# Mutating a minibinder against a DUF504 domain-containing protein

The target is a DUF504 domain-containing protein, and the sequence used here may be just one domain of it. The binding site spans a helical stretch, neighboring strands and nearby loops, with exposed hydrophobic side chains among polar and charged ones.

Target sequence: METKFELIEKELIENLYFPTEQVLEELKDRTQLKAELERAQVLGNVEHAKIKIYFEDAVSKKVVDTTVWGVTDQEIILKKGVTIPIHRIYKIV

The binder is a 90-residue minibinder with three helices.

Starting binder: SEEDLRYLERLIEEFRRLLERFARAVREGRREEARRLREELERLNEEKEEAFERVAGQTVRFAHSNRPEIAAERLKVMLEIAKRELRKIQ

Structure prediction before any mutation:
Amino acid sequence: METKFELIEKELIENLYFPTEQVLEELKDRTQLKAELERAQVLGNVEHAKIKIYFEDAVSKKVVDTTVWGVTDQEIILKKGVTIPIHRIYKIV
Amino acid sequence: SEEDLRYLERLIEEFRRLLERFARAVREGRREEARRLREELERLNEEKEEAFERVAGQTVRFAHSNRPEIAAERLKVMLEIAKRELRKIQ
Repeated sequence: METKFELIEKELIENLYFPTEQVLEELKDRTQLKAELERAQVLGNVEHAKIKIYFEDAVSKKVVDTTVWGVTDQEIILKKGVTIPIHRIYKIV
Repeated sequence: SEEDLRYLERLIEEFRRLLERFARAVREGRREEARRLREELERLNEEKEEAFERVAGQTVRFAHSNRPEIAAERLKVMLEIAKRELRKIQ
């Protein structure tokens, strides 16, 4: 059965707790994700495009649909200054 | 126009610098500064959107006028500006 990601509004993300475990076990997958996030940053700042970000907090798998403003070593910064730690992100679309 | 592209470039660079300050303020627990920077980032983002729409409208007009090579070059310039000015936040 398909794993379901619950839609969340970006304004609610700052209330979430994120465990320290990485959701992507393979280094190859984490490296690919980082490259995709950096490309999404360019699109978000030039075309202001929204993307879907699939992630998991301590409670459940969630998806947010918003613009990536920036990518640091450890987290992404979304529109309105909301952050998600990169180690909790599965993929972007 | 060339002026619109330079303005967009300047806004993107200013936004990146402000975002670096915001990220630093959050990391260091400076909550009031982070709040003020967030408000500035939101305002500047709206200016970026408006500036982009001006440039995008010009690109469409060039394509509509059967000058697709000029439209393609303008888009390429915009993407190169973004790549050069947007890099990993420290």

Nothing here was tested at the bench: the structures and all effects on binding are a model's predictions. Each variant is built on, and compared with, the best design so far, called the template.

## L19->M

Binder L19, in helix 1, rests against the target's W69 and I77. Methionine in its place is predicted to destabilize the complex. M19 keeps those partners and also reaches G70, so the contacts alone don't explain the loss. A longer, more flexible chain may cost more to hold in place.

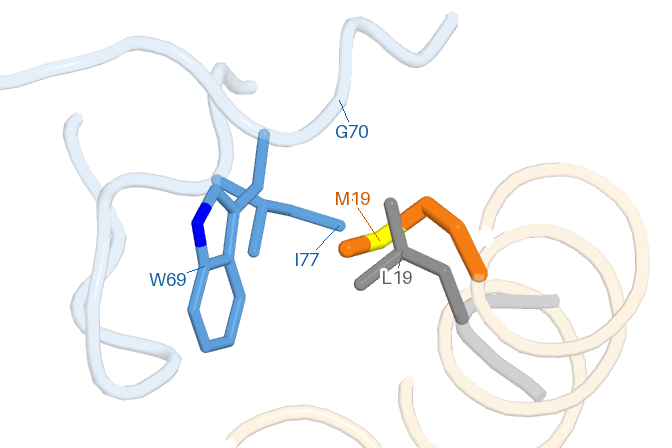
L19->M beside target W69, G70 and I77, with the old side chain in gray, the new one in orange and target residues in blue. Dashes in these pictures mark polar contacts in a single prediction; the description keeps to bonds found in a majority of the models.

## K48->N

In helix 2, binder K48 lies against target N45 and hydrogen-bonds to target H48. Shortening it to asparagine leaves predicted stability about the same. The binder docks differently, however, and N48 has no lasting partner. The starting design remains the template.

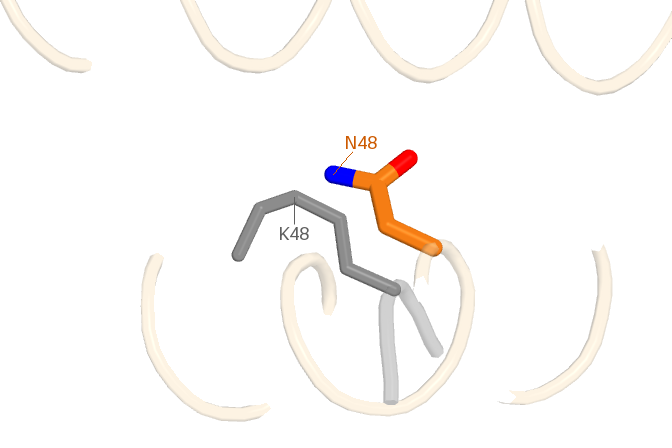
K48->N, with the old binder laid onto the new pose.

## F22->L and E42->P

Binder F22, in helix 1, sits on target G81, while E42 in helix 2 grazes target W69 and K80. Together, the mutations are predicted to destabilize the complex.

L22 still meets G81, but P42 has no stable contact. Binder A23 picks up target I77, and binder R27 and R38 form salt bridges with target E75 and E14. Meanwhile F15 and K48 stop packing against target N45, and R38 against K80. Proline tends to disrupt helices, but the mutations' effects can't be separated.

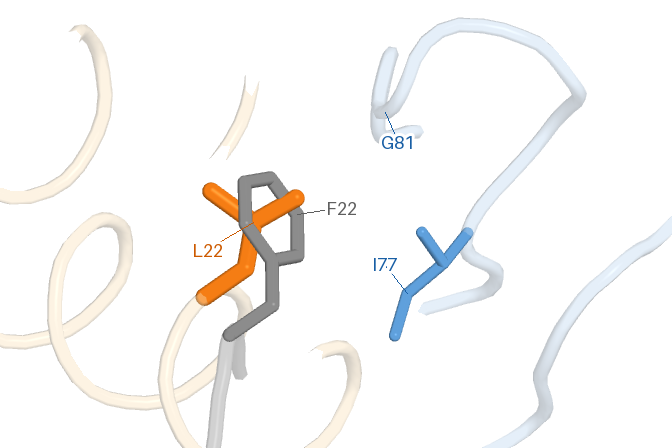
F22->L near target I77 and G81.

## L19->V

This variant puts valine where binder L19 meets target W69 and I77. The change is predicted to stabilize the complex, and it becomes the template.

V19 keeps the same partners, and farther along helix 1, R27 gains a hydrogen bond to target T72 and a salt bridge with D73. A compact side chain may let the helix settle closer to that loop, which would also fit methionine's poorer showing.

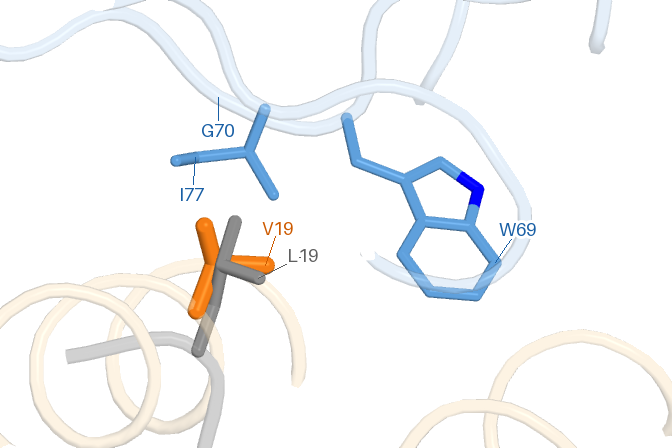
L19->V with target W69, G70 and I77.

## F22->Y

In the new template, binder F22 touches target I77 and G81. Adding a hydroxyl to its ring is predicted to destabilize the complex. The binder adopts another pose, where Y22 has no consistent partner. Because the whole arrangement changes, this says little about how tyrosine would fit the original site.

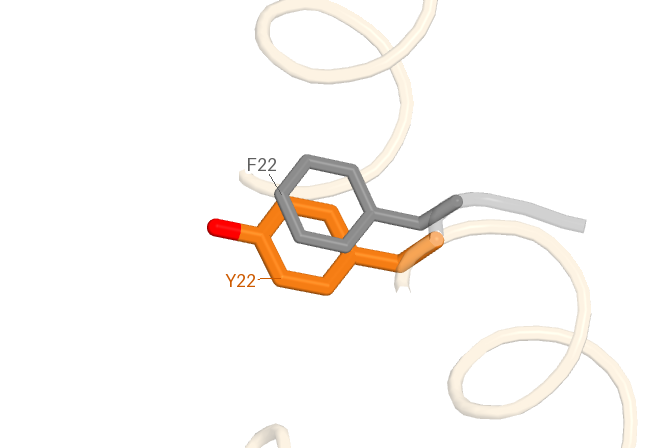
F22->Y, with the old binder superimposed on the new pose.

## E49->R

Binder E49, in helix 2, leans on target H48. Reversing its charge is predicted to destabilize the complex severely. The binder reorients and R49 finds no steady contact. Repulsion is a plausible cause, since target K79 is close enough to pair with E49 in the starting design.

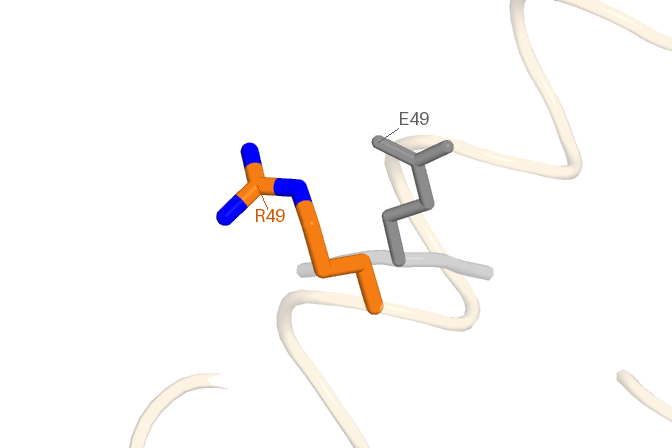
E49->R, with the old binder overlaid on the new pose.

## F22->Y and E42->D

Here tyrosine replaces binder F22, which rests on target I77 and G81, and aspartate replaces E42, at the fringe of target W69 and K80. The pair is predicted to destabilize the complex strongly. Neither new residue holds onto the target in the resulting, different pose. This is a bigger loss than with F22->Y alone, perhaps because aspartate suits helices less well than glutamate.

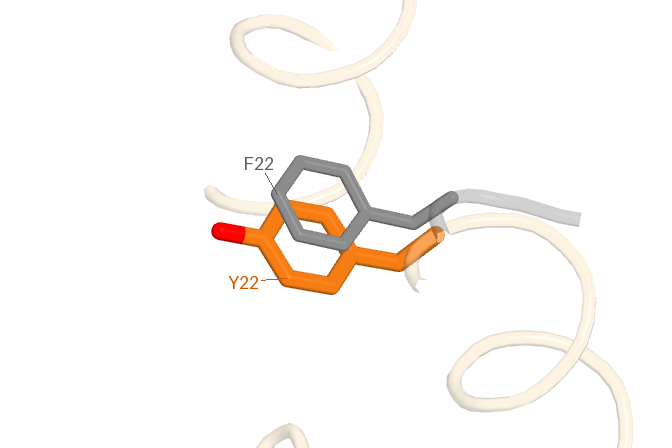
F22->Y from the variant with E42->D, with the old binder laid onto the new pose.

## N45->D and K83->E

Binder N45, in helix 2, lies against target W69, whereas K83 in helix 3 has no regular partner on the target. A large destabilization of the complex is predicted for this combination. The pose changes, with neither new side chain engaged. Both mutations make the binder more negative, but neither can be singled out as the cause.

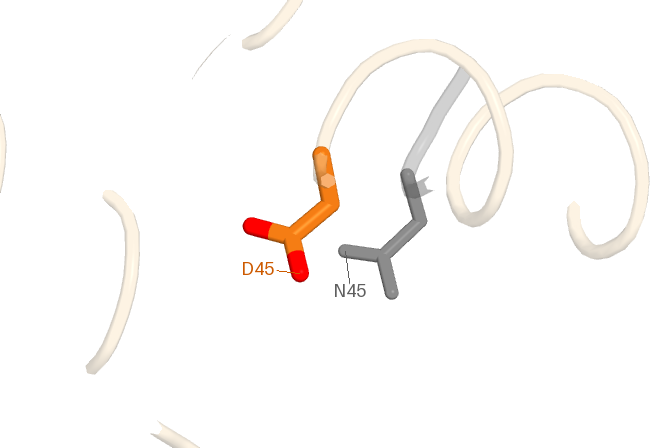
N45->D from the variant with K83->E, with the old binder overlaid on the new pose.

## N45->Y

Binder N45, the small polar neighbor of target W69, now becomes tyrosine. This is predicted to destabilize the complex sharply. The binder sits differently, and Y45 makes no lasting contact. Although an aromatic ring can stack on tryptophan, there may be no room for one here.

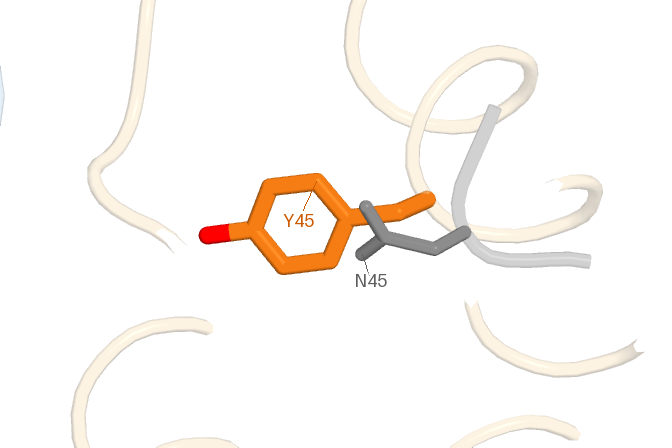
N45->Y, with the old binder superimposed on the new pose.

## I89->L

Near the end of helix 3, binder I89 touches target E38. Its isomer leucine is predicted to destabilize the complex. L89 loses that contact, the binder shifts, and binder R38 gives up its hydrogen bond to the backbone of target K80. Side-chain shape at this edge may help set the position of the whole bundle.

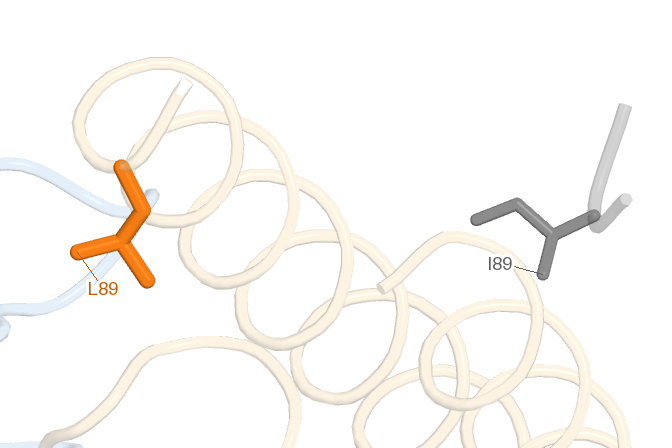
I89->L, with the old binder laid onto the new pose.

## N45->D and V55->I

Aspartate again replaces binder N45 beside target W69, this time with a mutation at V55, a helix 2 residue with no steady target contact. The predicted stability of the complex is essentially unchanged, so the template stays.

D45 still packs against W69 and adds hydrogen bonding to target H48, while I55 remains out of contact. Aspartate can thus be accommodated, suggesting that the earlier loss with K83->E depends on the accompanying mutation.

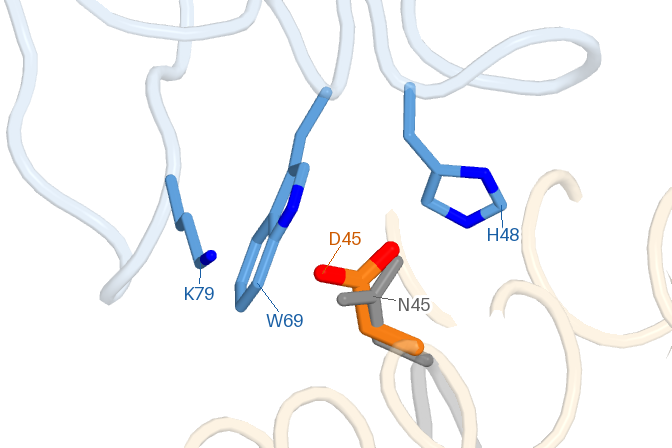
N45->D among target H48, W69 and K79.

## K48->Q

Binder K48 hydrogen-bonds to target H48 and to the backbone of target N45. With glutamine here, the complex is predicted to be greatly destabilized. The binder docks another way and Q48 is left unpartnered. Both amides tried here change the pose, so lysine's reach and charge may help fix the orientation. The contacts don't explain why asparagine, on the earlier template, costs so little.

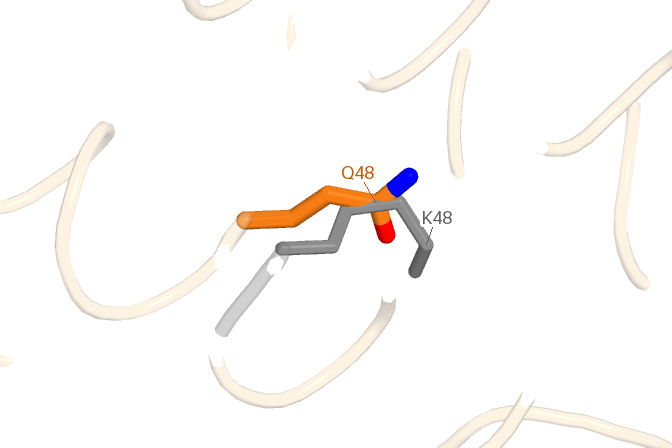
K48->Q, with the old binder overlaid on the new pose.

## I12->L and E49->M

Binder I12, in helix 1, contacts target V46, and binder E49 contacts target H48. Changing both is predicted to destabilize the complex.

L12 touches target N45 as well as V46, and M49 stays on H48, but binder R38 loses its hydrogen bond to the K80 backbone. Removing the negative charge near target K79 could contribute, though neither mutation is tested alone.

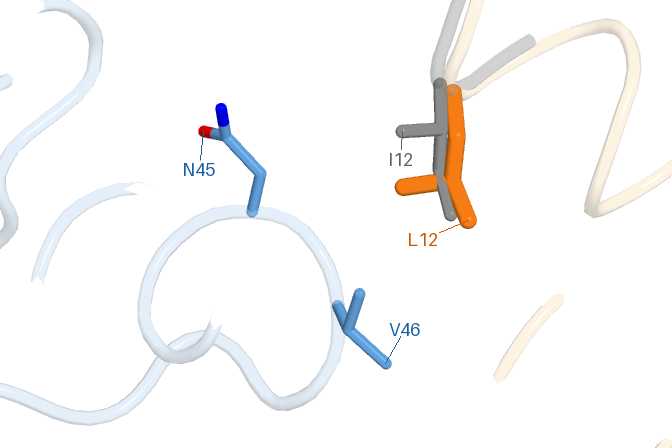
I12->L next to target N45 and V46.

## R38->M

Binder R38, in helix 2, lies along target K80 and hydrogen-bonds to its backbone. Methionine is predicted to destabilize the complex substantially. The pose changes and M38 has no stable partner. Methionine offers a long chain but no side-chain hydrogen-bond donor, so arginine's polar tip probably helps position the binder.

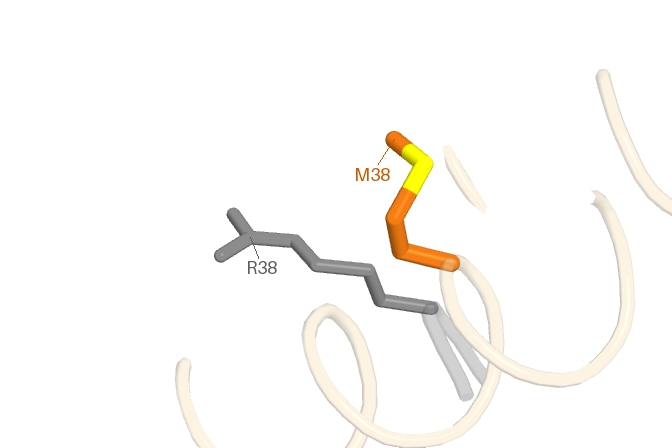
R38->M, with the old binder superimposed on the new pose.

## R16->L and A23->S

Both residues sit in binder helix 1, where R16 brushes target Q41 and A23 lightly meets target T72, E75 and I77. The double mutation is predicted to destabilize the complex. The binder takes a different pose, with neither L16 nor S23 engaged. Such faint original contacts offer little explanation, and either mutation could be responsible.

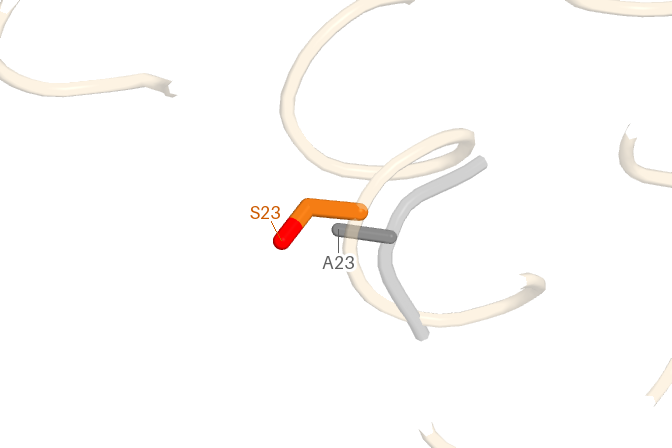
A23->S, with the old binder laid onto the new pose.

## E85->R

In helix 3, binder E85 rests on target V42. Arginine here is predicted to destabilize the complex heavily. R85 does form a salt bridge with target E75, but in a different pose, and that pairing apparently cannot make up for the interface left behind.

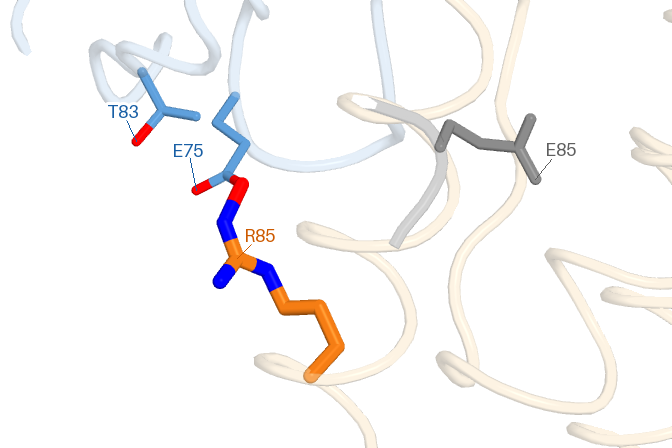
E85->R near target E75 and T83, with the old binder overlaid on the new pose.

## F15->L

Binder F15, in helix 1, lays its ring against target N45 and W69. Switching to leucine is predicted to destabilize the complex drastically. No reliable pose emerges, so the new contacts can't be read. Leucine is still hydrophobic, which suggests that the flat ring helps define this fit.

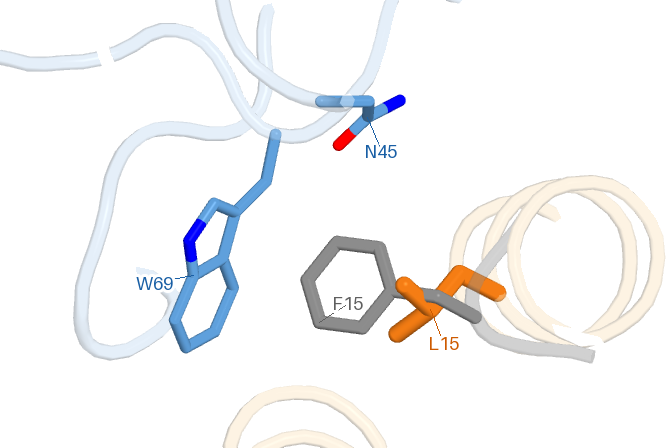
F15->L with target N45 and W69.

## F15->H

Histidine puts a smaller, polar ring in place of binder F15, the neighbor of target N45 and W69. Predicted stability hardly moves, and the template is unchanged. The binder docks differently, though, with no persistent contact from H15, so histidine does not appear to take over phenylalanine's job.

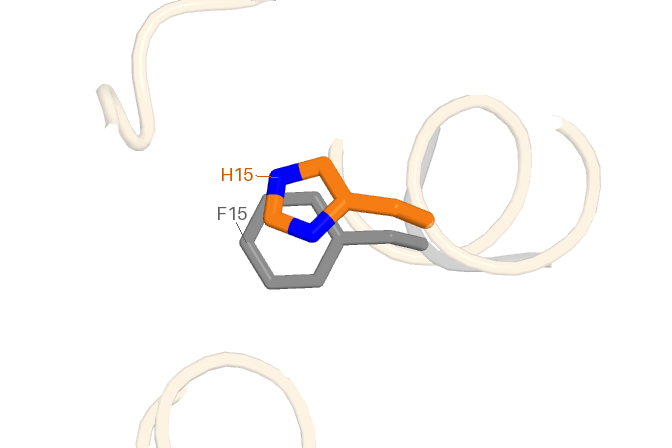
F15->H, with the old binder superimposed on the new pose.

## F22->Y and T59->I

Tyrosine again replaces binder F22 against target I77 and G81, now alongside a mutation at T59, a helix 2 residue with no regular target contact. This pair is predicted to stabilize the complex strongly, and it becomes the template.

Y22 keeps the packing on I77 and G81 and adds a hydrogen bond to the G81 backbone. I59 still has no steady partner on the target. Since F22->Y alone is unfavorable on the same template, I59 seems to act indirectly, perhaps by adjusting the bundle so that tyrosine can reach the backbone. T59->I is never tested by itself.

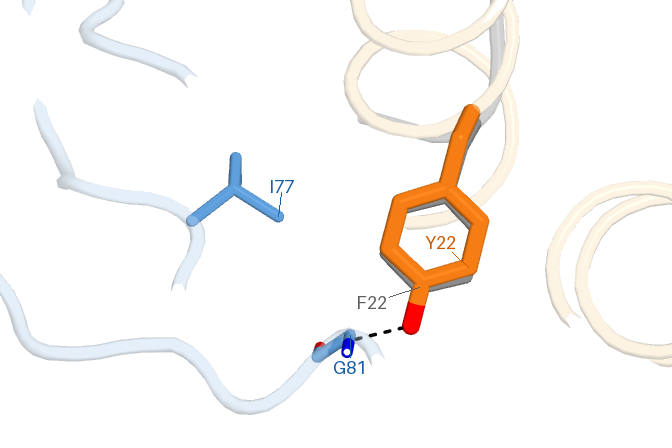
F22->Y from the variant with T59->I, beside target I77 and G81.

## The resulting design

The best design overall carries L19->V, F22->Y and T59->I. Its interface is modelled with confidence, and its complex is predicted to be far more stable than the starting one.

Final binder: SEEDLRYLERLIEEFRRLVERYARAVREGRREEARRLREELERLNEEKEEAFERVAGQIVRFAHSNRPEIAAERLKVMLEIAKRELRKIQ

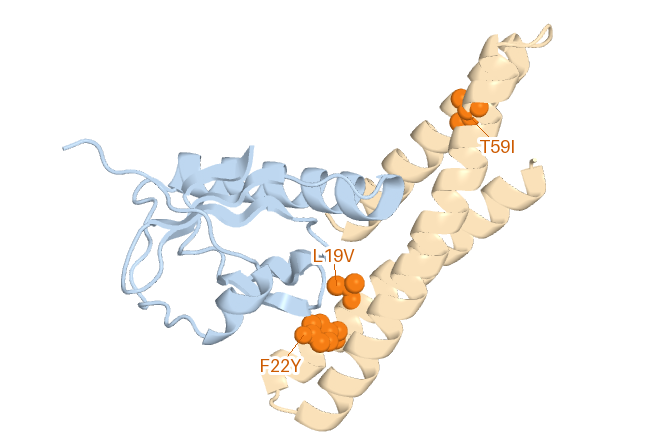
The whole final complex, with the target in pale blue, the binder in pale orange and side chains that differ from the start as orange spheres.

## What this target wants from a binder

The predictions favor a hydrophobic center over target W69 and I77, covered by binder F15, V19, A23 and L41, with a small polar residue at binder position 45. Phenylalanine is preferred at 15 and compact valine at 19. Tyrosine at 22 packs and bonds at target G81, but is favored only in the company of I59.

Around that center, the modelled interface uses long, charged side chains. Binder R27 meets target T72, D73 and E75, and binder R38 lies on target K80. Binder K48 bonds to target N45 and H48, while binder E49 pairs with target K79. Along the target's helical stretch, binder I12 and F52 cover V46, E85 and L86 cover V42, and I89 and Q90 meet E38.

The predictions argue against methionine at binder position 19 or 38, leucine at 15 or 89, tyrosine at 45, glutamine at 48 and arginine at 49 or 85. They favor small changes that preserve the pose, judged in combination, since the same mutation can fare very differently with a different partner.